Worked Example: Single and Paired Replacements in a Minibinder Against Rubrerythrin

The target is rubrerythrin from Rhodobacterales, possibly one domain of the full protein.

Target sequence: MSQPDQTYLAKLLLYYEEEIEGEAYFEGLARRFPDPAQHKRLMLLAQVERHAAAGVAPLVAQYALSPRSVESLTASGHEQARRAPGTWAGLLDEMNRTYPAYLAAFEALEAMGPEADQPRLRFLTGHEVAALEYLALENTGDAQSYAPLERYLASAPVLA

Starting minibinder sequence: PMREFIRLVDRLMEEGFEEQEASGSSSDASAESILALYRRLLEAAENGASEAELRKIIREFLQ

Co-folded model of the target and the binder:
Amino acid sequence: MSQPDQTYLAKLLLYYEEEIEGEAYFEGLARRFPDPAQHKRLMLLAQVERHAAAGVAPLVAQYALSPRSVESLTASGHEQARRAPGTWAGLLDEMNRTYPAYLAAFEALEAMGPEADQPRLRFLTGHEVAALEYLALENTGDAQSYAPLERYLASAPVLA
Amino acid sequence: PMREFIRLVDRLMEEGFEEQEASGSSSDASAESILALYRRLLEAAENGASEAELRKIIREFLQ
Repeated sequence: MSQPDQTYLAKLLLYYEEEIEGEAYFEGLARRFPDPAQHKRLMLLAQVERHAAAGVAPLVAQYALSPRSVESLTASGHEQARRAPGTWAGLLDEMNRTYPAYLAAFEALEAMGPEADQPRLRFLTGHEVAALEYLALENTGDAQSYAPLERYLASAPVLA
Repeated sequence: PMREFIRLVDRLMEEGFEEQEASGSSSDASAESILALYRRLLEAAENGASEAELRKIIREFLQ
């Protein structure tokens, strides 16, 4: 029985941890944006991060990987939220600049992963696709920009 | 914050592994130690480390 690529496992665990941090990050941001529409969108982004983490958690368990504690990751996410831009325009500008690179990173993880892991890895990539679809709609001022986030939350990994 | 530098760190890690392979060395690094390296590099980049400084960290890890 061959051993999985150690770089693949390292990146899988890194991204799993970053989803937990990301949930806390968006929850922390939501506290800084009292406008109801902005708050709703940030809370949906937080839920999307949690949903993605849940979708790959079985792989983390399967490989006996040891993530940092939820407490530590949550504290890290809240700290990042305190340092994030304080205006909606600034936040969107940051997200528009940085999120396309993350899509490529998740796709690269898929390319490293074994065939058996692909349904869950595609599900992980899907959360970034949903976030980019959200941003595209948000950038045009669409009142229903959050719809891609809700669709992702209603989805699950397509398993055999 | 760490998300901003993931592409840079990935590129530098790939270059480092390629250099190690070209020199005839191999690494038995565990996923845990590679993850710690990724975290260290991402944190350093966020704090303003240059590419040269990041490459040095990678080289020290690989040998």

Every structure and every outcome below is computed, and none rests on a laboratory measurement.

1. The first variant carries the replacement I34P on helix 2 of the binder, and its predicted binding is greatly reduced. In the parent sequence, here the starting design, I34 lies against Q6, T7 and A10 of the target. P34 keeps only the contact with Q6. The damage also reaches binder A31, which loses both its packing against target Q6 and its backbone hydrogen bond to that residue. A likely reason is that proline fits poorly within a helix, so the replacement disturbs its neighbors as well as its own contacts. The parent sequence stays as it was.

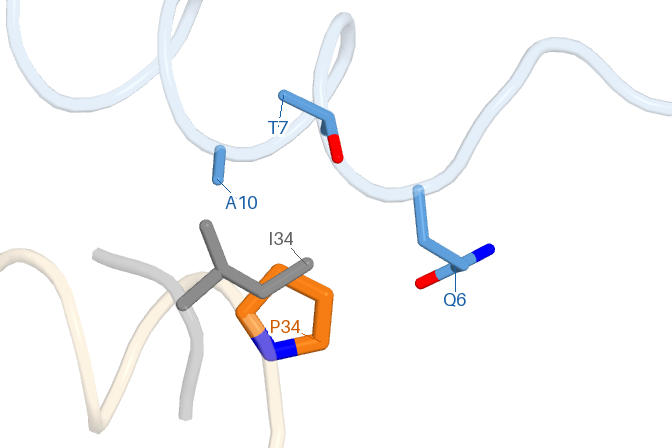
Replacement I34P, with the old side chain in gray, the new one in orange, and target residues Q6, T7 and A10 in blue. Throughout, dashed lines are the polar contacts of just the one model drawn; only those that persist from model to model count as bonds in the text.

2. The next variant carries R3W, in the loop before helix 1, and predicted binding is essentially unchanged. R3 forms a salt bridge with target E49, touches Y102, and makes a backbone hydrogen bond to Y102. W3 gives up the salt bridge and the backbone bond, but it covers Y15, E18 and Y102 of the target and forms a hydrogen bond with E18. Binder I6 loses its contact with Y102, and binder L42 loses its contact with L14. It seems that the broad aromatic surface of tryptophan roughly repays the lost charge pairing. The starting design remains the parent sequence.

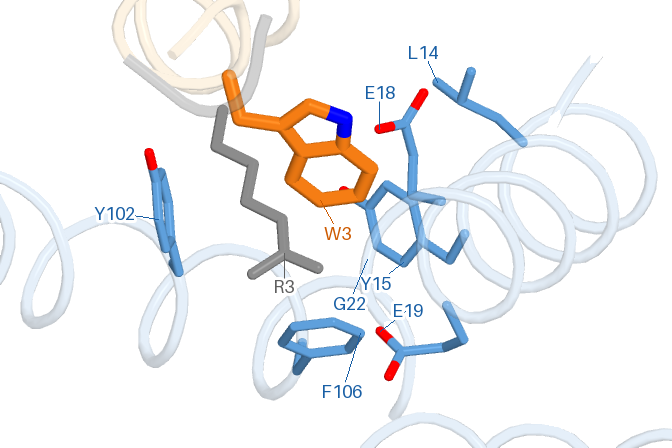
Replacement R3W, shown with target residues L14, Y15, E18, E19, G22, Y102 and F106.

3. Two replacements come together in this variant, M2I in the N-terminal loop and D10V on helix 1, and predicted binding is greatly reduced. In the parent sequence M2 makes only light contact with target residues E18, E21, Q80 and Y102, while D10 forms a salt bridge with target K11. The model no longer places the variant reliably on this site, so there are no new contacts to compare. Valine carries no charge and cannot pair with K11, which may contribute to the loss, but the two replacements are not separated here. The parent sequence is kept.

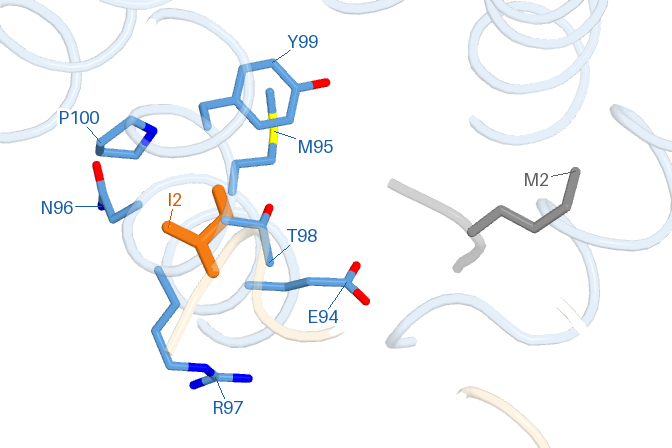
Replacement M2I, with the variant laid onto the parent's pose near target residues E94, M95, N96, R97, T98, Y99 and P100.

4. This variant carries R7Y on helix 1, and predicted binding is reduced. R7 rests against A101 and A104, two small residues of the target. Y7 loses both and makes only a slight contact with A105. Nearby, binder I6 loses its contact with Y102, while binder D10 gains a hydrogen bond with Y15, which does not make up the difference. The bulky, rigid ring of tyrosine is probably a poor match for this alanine-lined surface. The starting design still serves as the parent sequence.

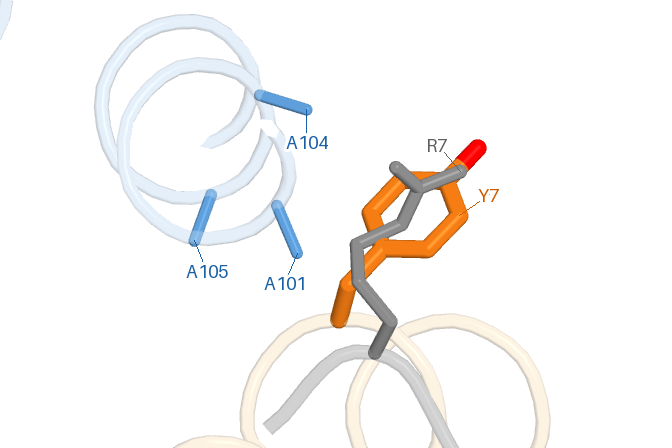
Replacement R7Y, shown with target residues A101, A104 and A105.

5. Here R3K in the N-terminal loop is combined with R39W on helix 2, and predicted binding is reduced. K3 keeps the salt bridge with target E49 and the contact with Y102, adds one with E18, and loses the backbone hydrogen bond to Y102. R39 pairs with target E17 and lies against R68, despite the like charge. W39 covers L14, E17, E18 and R68, but holds E17 only by a hydrogen bond. Binder L35 also loses A10, and L42 loses L14. The missing charge pair with E17 may outweigh the wider contact of tryptophan, though the pairing of edits leaves this open. The parent sequence does not change.

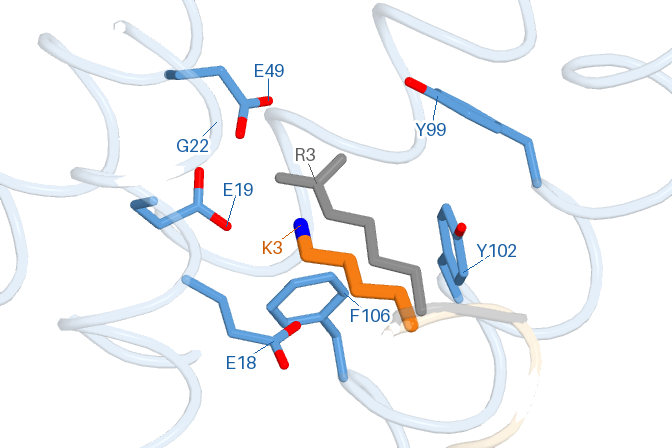
Replacement R3K from the variant that also carries R39W, shown with target residues E18, E19, G22, E49, Y99, Y102 and F106.

6. In this variant R3K appears again, now with L35M on helix 2, and predicted binding is once more reduced. K3 forms salt bridges with both E49 and E128 of the target and still touches Y102, though the backbone hydrogen bond to Y102 is gone. M35 keeps all the contacts of L35, with A10, L13 and L14. Elsewhere, binder I6 loses Y102 and L42 loses L14. These contacts do not clearly explain the drop, since the charge pairing has, if anything, grown. Nor can the effect be assigned to either replacement. The starting design is retained.

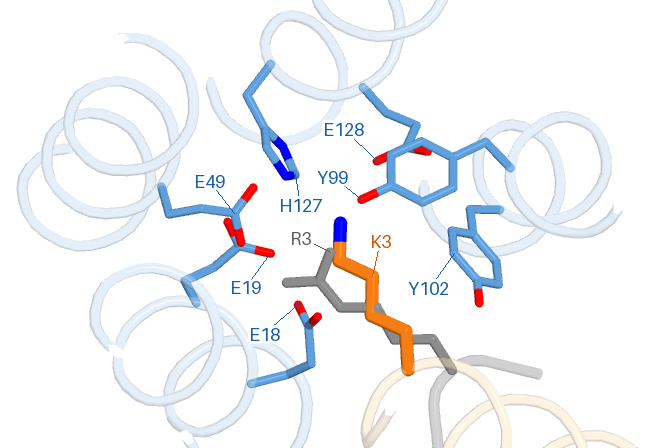
Replacement R3K from the variant that also carries L35M, shown with target residues E18, E19, E49, Y99, Y102, H127 and E128.

7. The replacement here is R3S, in the same loop, and predicted binding is improved. S3 has no salt bridge with target E49 and only grazes Y102. Its neighbor M2, however, now lies against Y15 and E18 and makes a backbone hydrogen bond to Y102. Binder L42 loses its contact with L14. A plausible reading is that a small side chain at position 3 leaves room for M2 to settle onto the target, which is worth more in the model than the salt bridge. R3S is carried forward, and this variant becomes the parent sequence.

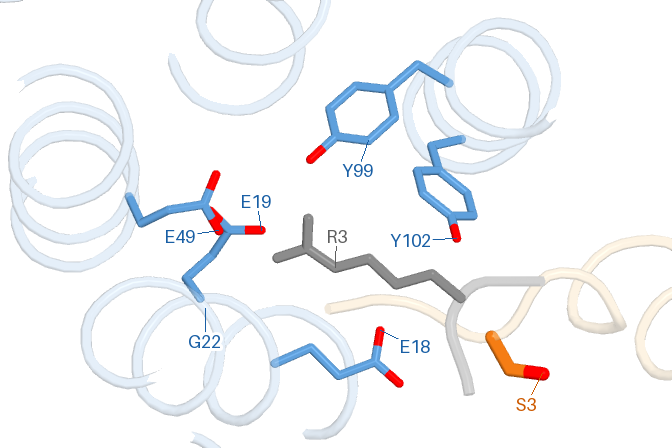
Replacement R3S, shown with target residues E18, E19, G22, E49, Y99 and Y102.

8. With S3 in place, the next variant carries R7V on helix 1, and predicted binding is improved. R7 touches A101 and A104 of the target, whereas V7 touches only A101. The gain therefore does not come from a larger number of contacts. Valine is compact and nonpolar, which probably suits a surface of small alanines better than a long charged side chain does. R7V is carried forward together with R3S in the new parent sequence.

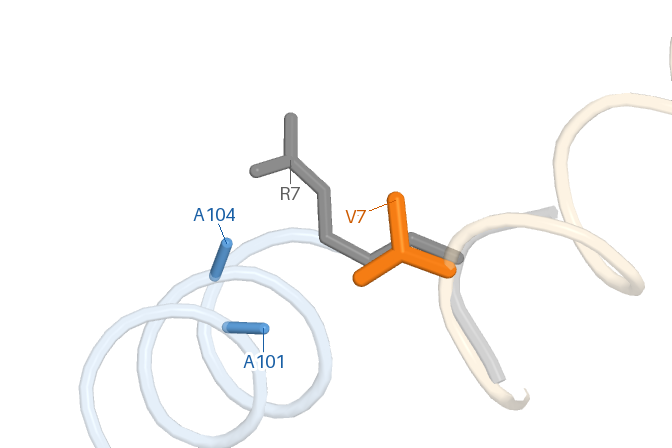
Replacement R7V, shown with target residues A101 and A104.

9. This variant carries I34D on helix 2, and predicted binding is greatly reduced. I34 lies firmly against Q6, T7 and A10 of the target, while D34 only skims the same three residues. Binder A31 loses its packing against Q6, and L35 loses A10. Aspartate is charged and shorter than isoleucine, so it likely cannot replace the nonpolar contact made here. The parent sequence, with S3 and V7, stands.

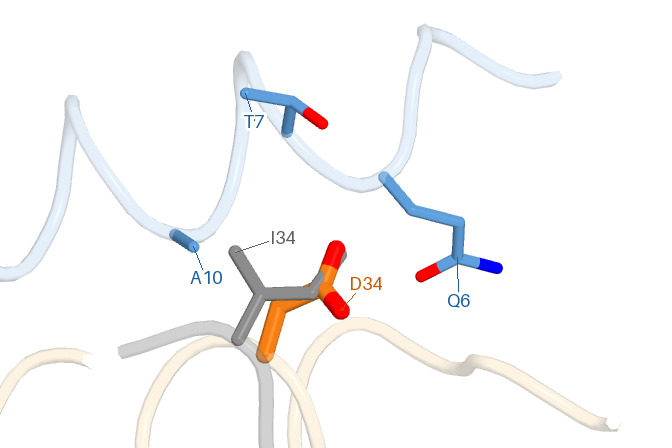
Replacement I34D, shown with target residues Q6, T7 and A10.

10. Two helix 1 replacements, E4K and D10V, make up this variant, and predicted binding is reduced. E4 has slight contact with T98 and Y102 of the target, and K4 keeps only a trace of the one with Y102. D10 loses its salt bridge with target K11, and V10 lightly touches K11 and Y15. Binder P1 gains contacts with G22, F26 and Y99, while I34 loses T7. The lost charge pair with K11 is a reasonable suspect, but the share of each replacement is unknown. The parent sequence is unchanged.

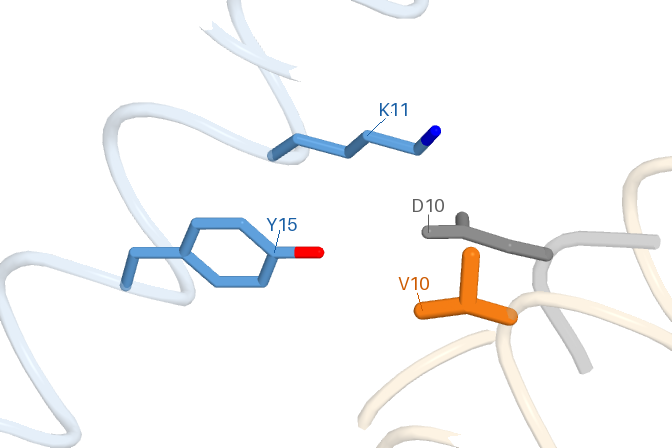
Replacement D10V from the variant that also carries E4K, shown with target residues K11 and Y15.

11. The replacement is E32Q on helix 2, and predicted binding is essentially unchanged. E32 has no lasting contact with the target, and Q32 makes only faint contact with L13 and S66. Exchanging a charged side chain for a neutral one of similar size probably matters little where the target is hardly touched. The parent sequence still carries E32.

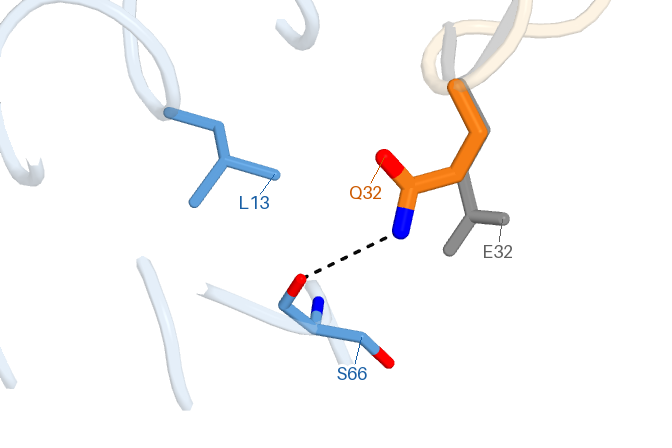
Replacement E32Q, shown with target residues L13 and S66.

12. This variant joins M2L in the N-terminal loop with I6T on helix 1, and predicted binding is improved. L2 keeps the contacts of M2 with Y15, Y102 and F106 of the target and adds E18. Its backbone hydrogen bond to Y102 remains, while the one to E18 is lost. T6 gives up the contacts of I6 with Y15, Y102 and A105, but lies against E18 and forms a hydrogen bond with it. Binder P1 gains F26, E49 and Y99 and loses Y25. Threonine's polar group may suit the charged E18 better than isoleucine does, though the gain belongs to the pair as far as can be told. Both replacements join S3 and V7 in the new parent sequence.

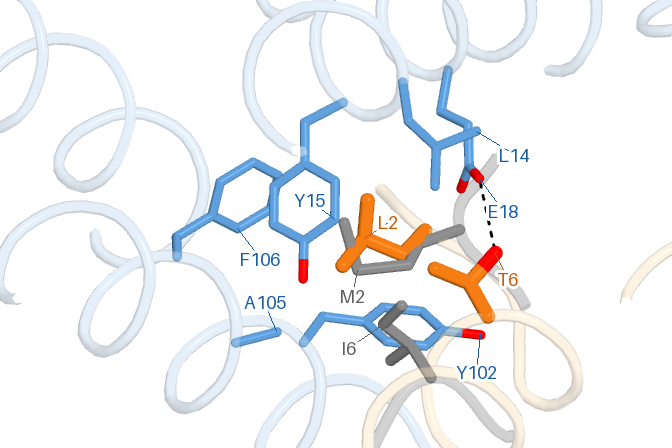
Replacements M2L and I6T, shown with target residues L14, Y15, E18, Y102, A105 and F106.

13. Here E4I on helix 1 is paired with Y38N on helix 2, and predicted binding is greatly reduced. In the parent sequence E4 forms a salt bridge with target R97, touches T98, and makes a backbone hydrogen bond to Y102. Y38 lies against K11 and L14. The variant has no reliable placement on the site, so its own contacts cannot be read. Isoleucine cannot pair with R97, and asparagine offers less surface than tyrosine; either change, or both, may be to blame. The parent sequence is kept.

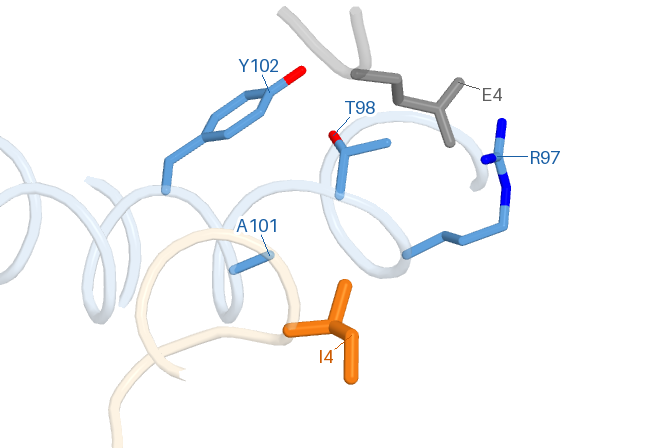
Replacement E4I, with the variant laid onto the parent's pose near target residues R97, T98, A101 and Y102.

14. The variant carries E46D on helix 2, and predicted binding is essentially unchanged. E46 has no lasting contact in the current parent sequence, and D46 comes only lightly against target R83. The replacement keeps the negative charge and shortens the side chain, which probably makes little difference at so loose a contact. E46 stays.

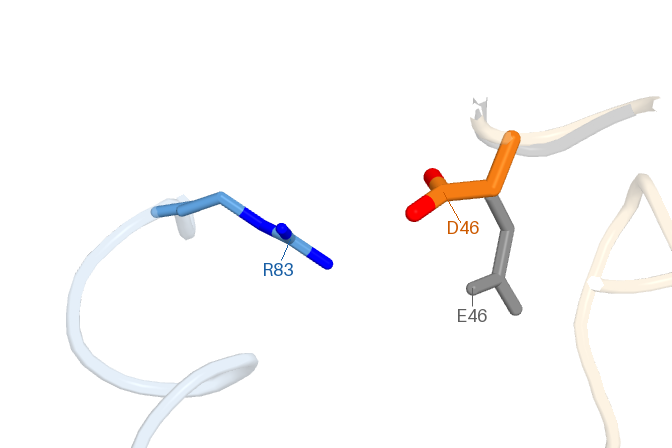
Replacement E46D, shown with target residue R83.

15. L42I, also on helix 2, is the replacement here, and predicted binding is essentially unchanged. Both L42 and I42 lie against L14 of the target. The two side chains are similar in size and equally nonpolar, which is probably why the exchange is neutral. The parent sequence keeps L42.

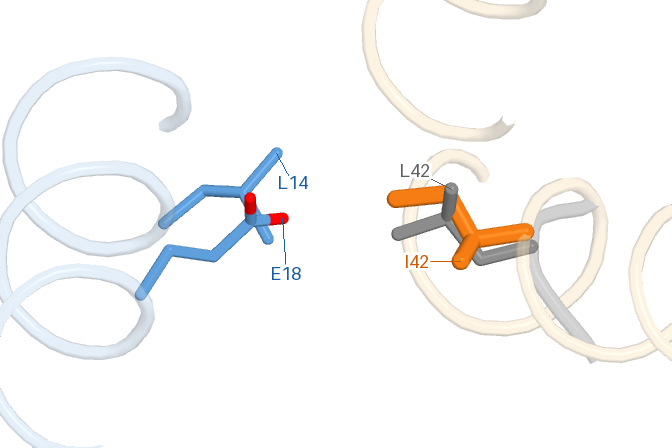
Replacement L42I, shown with target residues L14 and E18.

16. E32Q returns, this time on the parent sequence with L2, S3, T6 and V7, and predicted binding is again essentially unchanged. Neither E32 nor Q32 makes a lasting contact with the target. The side chain appears to lie outside the working interface, so its charge has little to act on. E32 is retained.

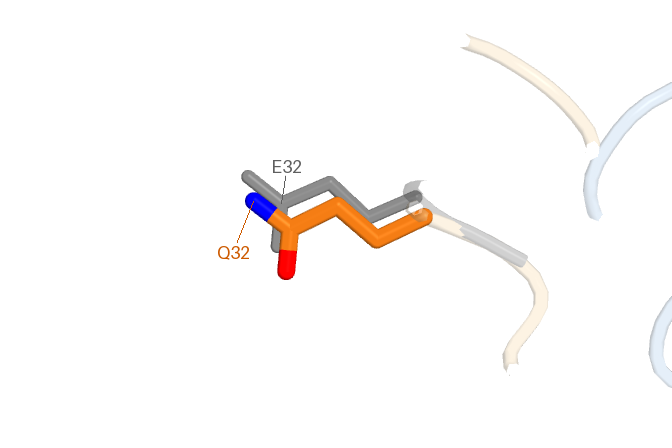
Replacement E32Q on the later parent sequence, where no target residue is close enough to be drawn.

17. This variant combines V7E and F17M, both on helix 1, and predicted binding is greatly reduced. V7 touches A101 and Y102 of the target, and E7 keeps only A101. F17 and M17 alike make slight contact with T7. Other contacts shift too: binder E4 loses its salt bridge with R97 and its contact with T98, while T6 trades its hydrogen bond with E18 for packing against Y15. A charged side chain probably sits badly against the nonpolar A101, although F17M cannot be ruled out as a contributor. The parent sequence is unchanged.

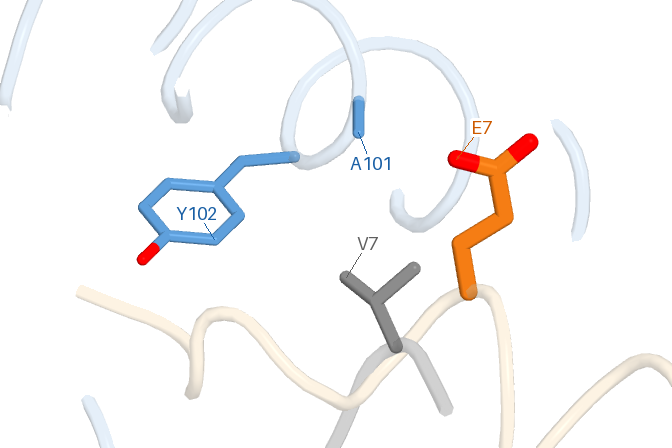
Replacement V7E from the variant that also carries F17M, shown with target residues A101 and Y102.

The best design overall is the parent sequence formed in paragraph 12, with M2L, R3S, I6T and R7V. Its predicted binding is greatly improved over the starting design.

Final minibinder sequence: PLSEFTVLVDRLMEEGFEEQEASGSSSDASAESILALYRRLLEAAENGASEAELRKIIREFLQ

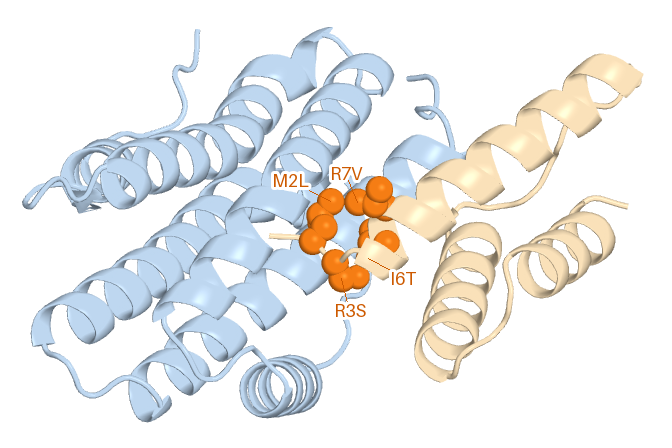
The whole final complex, with the target in pale blue, the binder in pale orange, and the side chains that differ from the start as orange spheres.

What does this target want from a binder? At the N-terminal end, the predictions favor a nonpolar side chain at position 2, set among target residues Y15, E18, Y102 and F106, beside a small serine at position 3. Lysine at position 3 appears only in weaker pairs, and tryptophan merely holds level. Threonine at position 6 suits target E18, though its benefit is known only together with M2L. Position 7 calls for a compact nonpolar side chain against A101: valine is favored over arginine, tyrosine fares worse, and glutamate fails in a pair.

Acidic side chains seem to belong at positions 4 and 10, near R97 and K11 of the target. Every variant that removes them is predicted to bind less well, but always with a second replacement present.

On helix 2, I34 is the clearest anchor. It needs a nonpolar side chain that fits a helix, and both proline and aspartate are costly there. L35, Y38 and L42 add contact around L14, where isoleucine serves as well as leucine at position 42. R39 pairs with target E17 and is best kept, with the caution that R39W appears only beside R3K. Positions 32 and 46 tolerate the mild replacements tried, so they offer little to gain. The predictions advise against placing charge on the nonpolar patches, bulk against the alanines, or proline within the helix.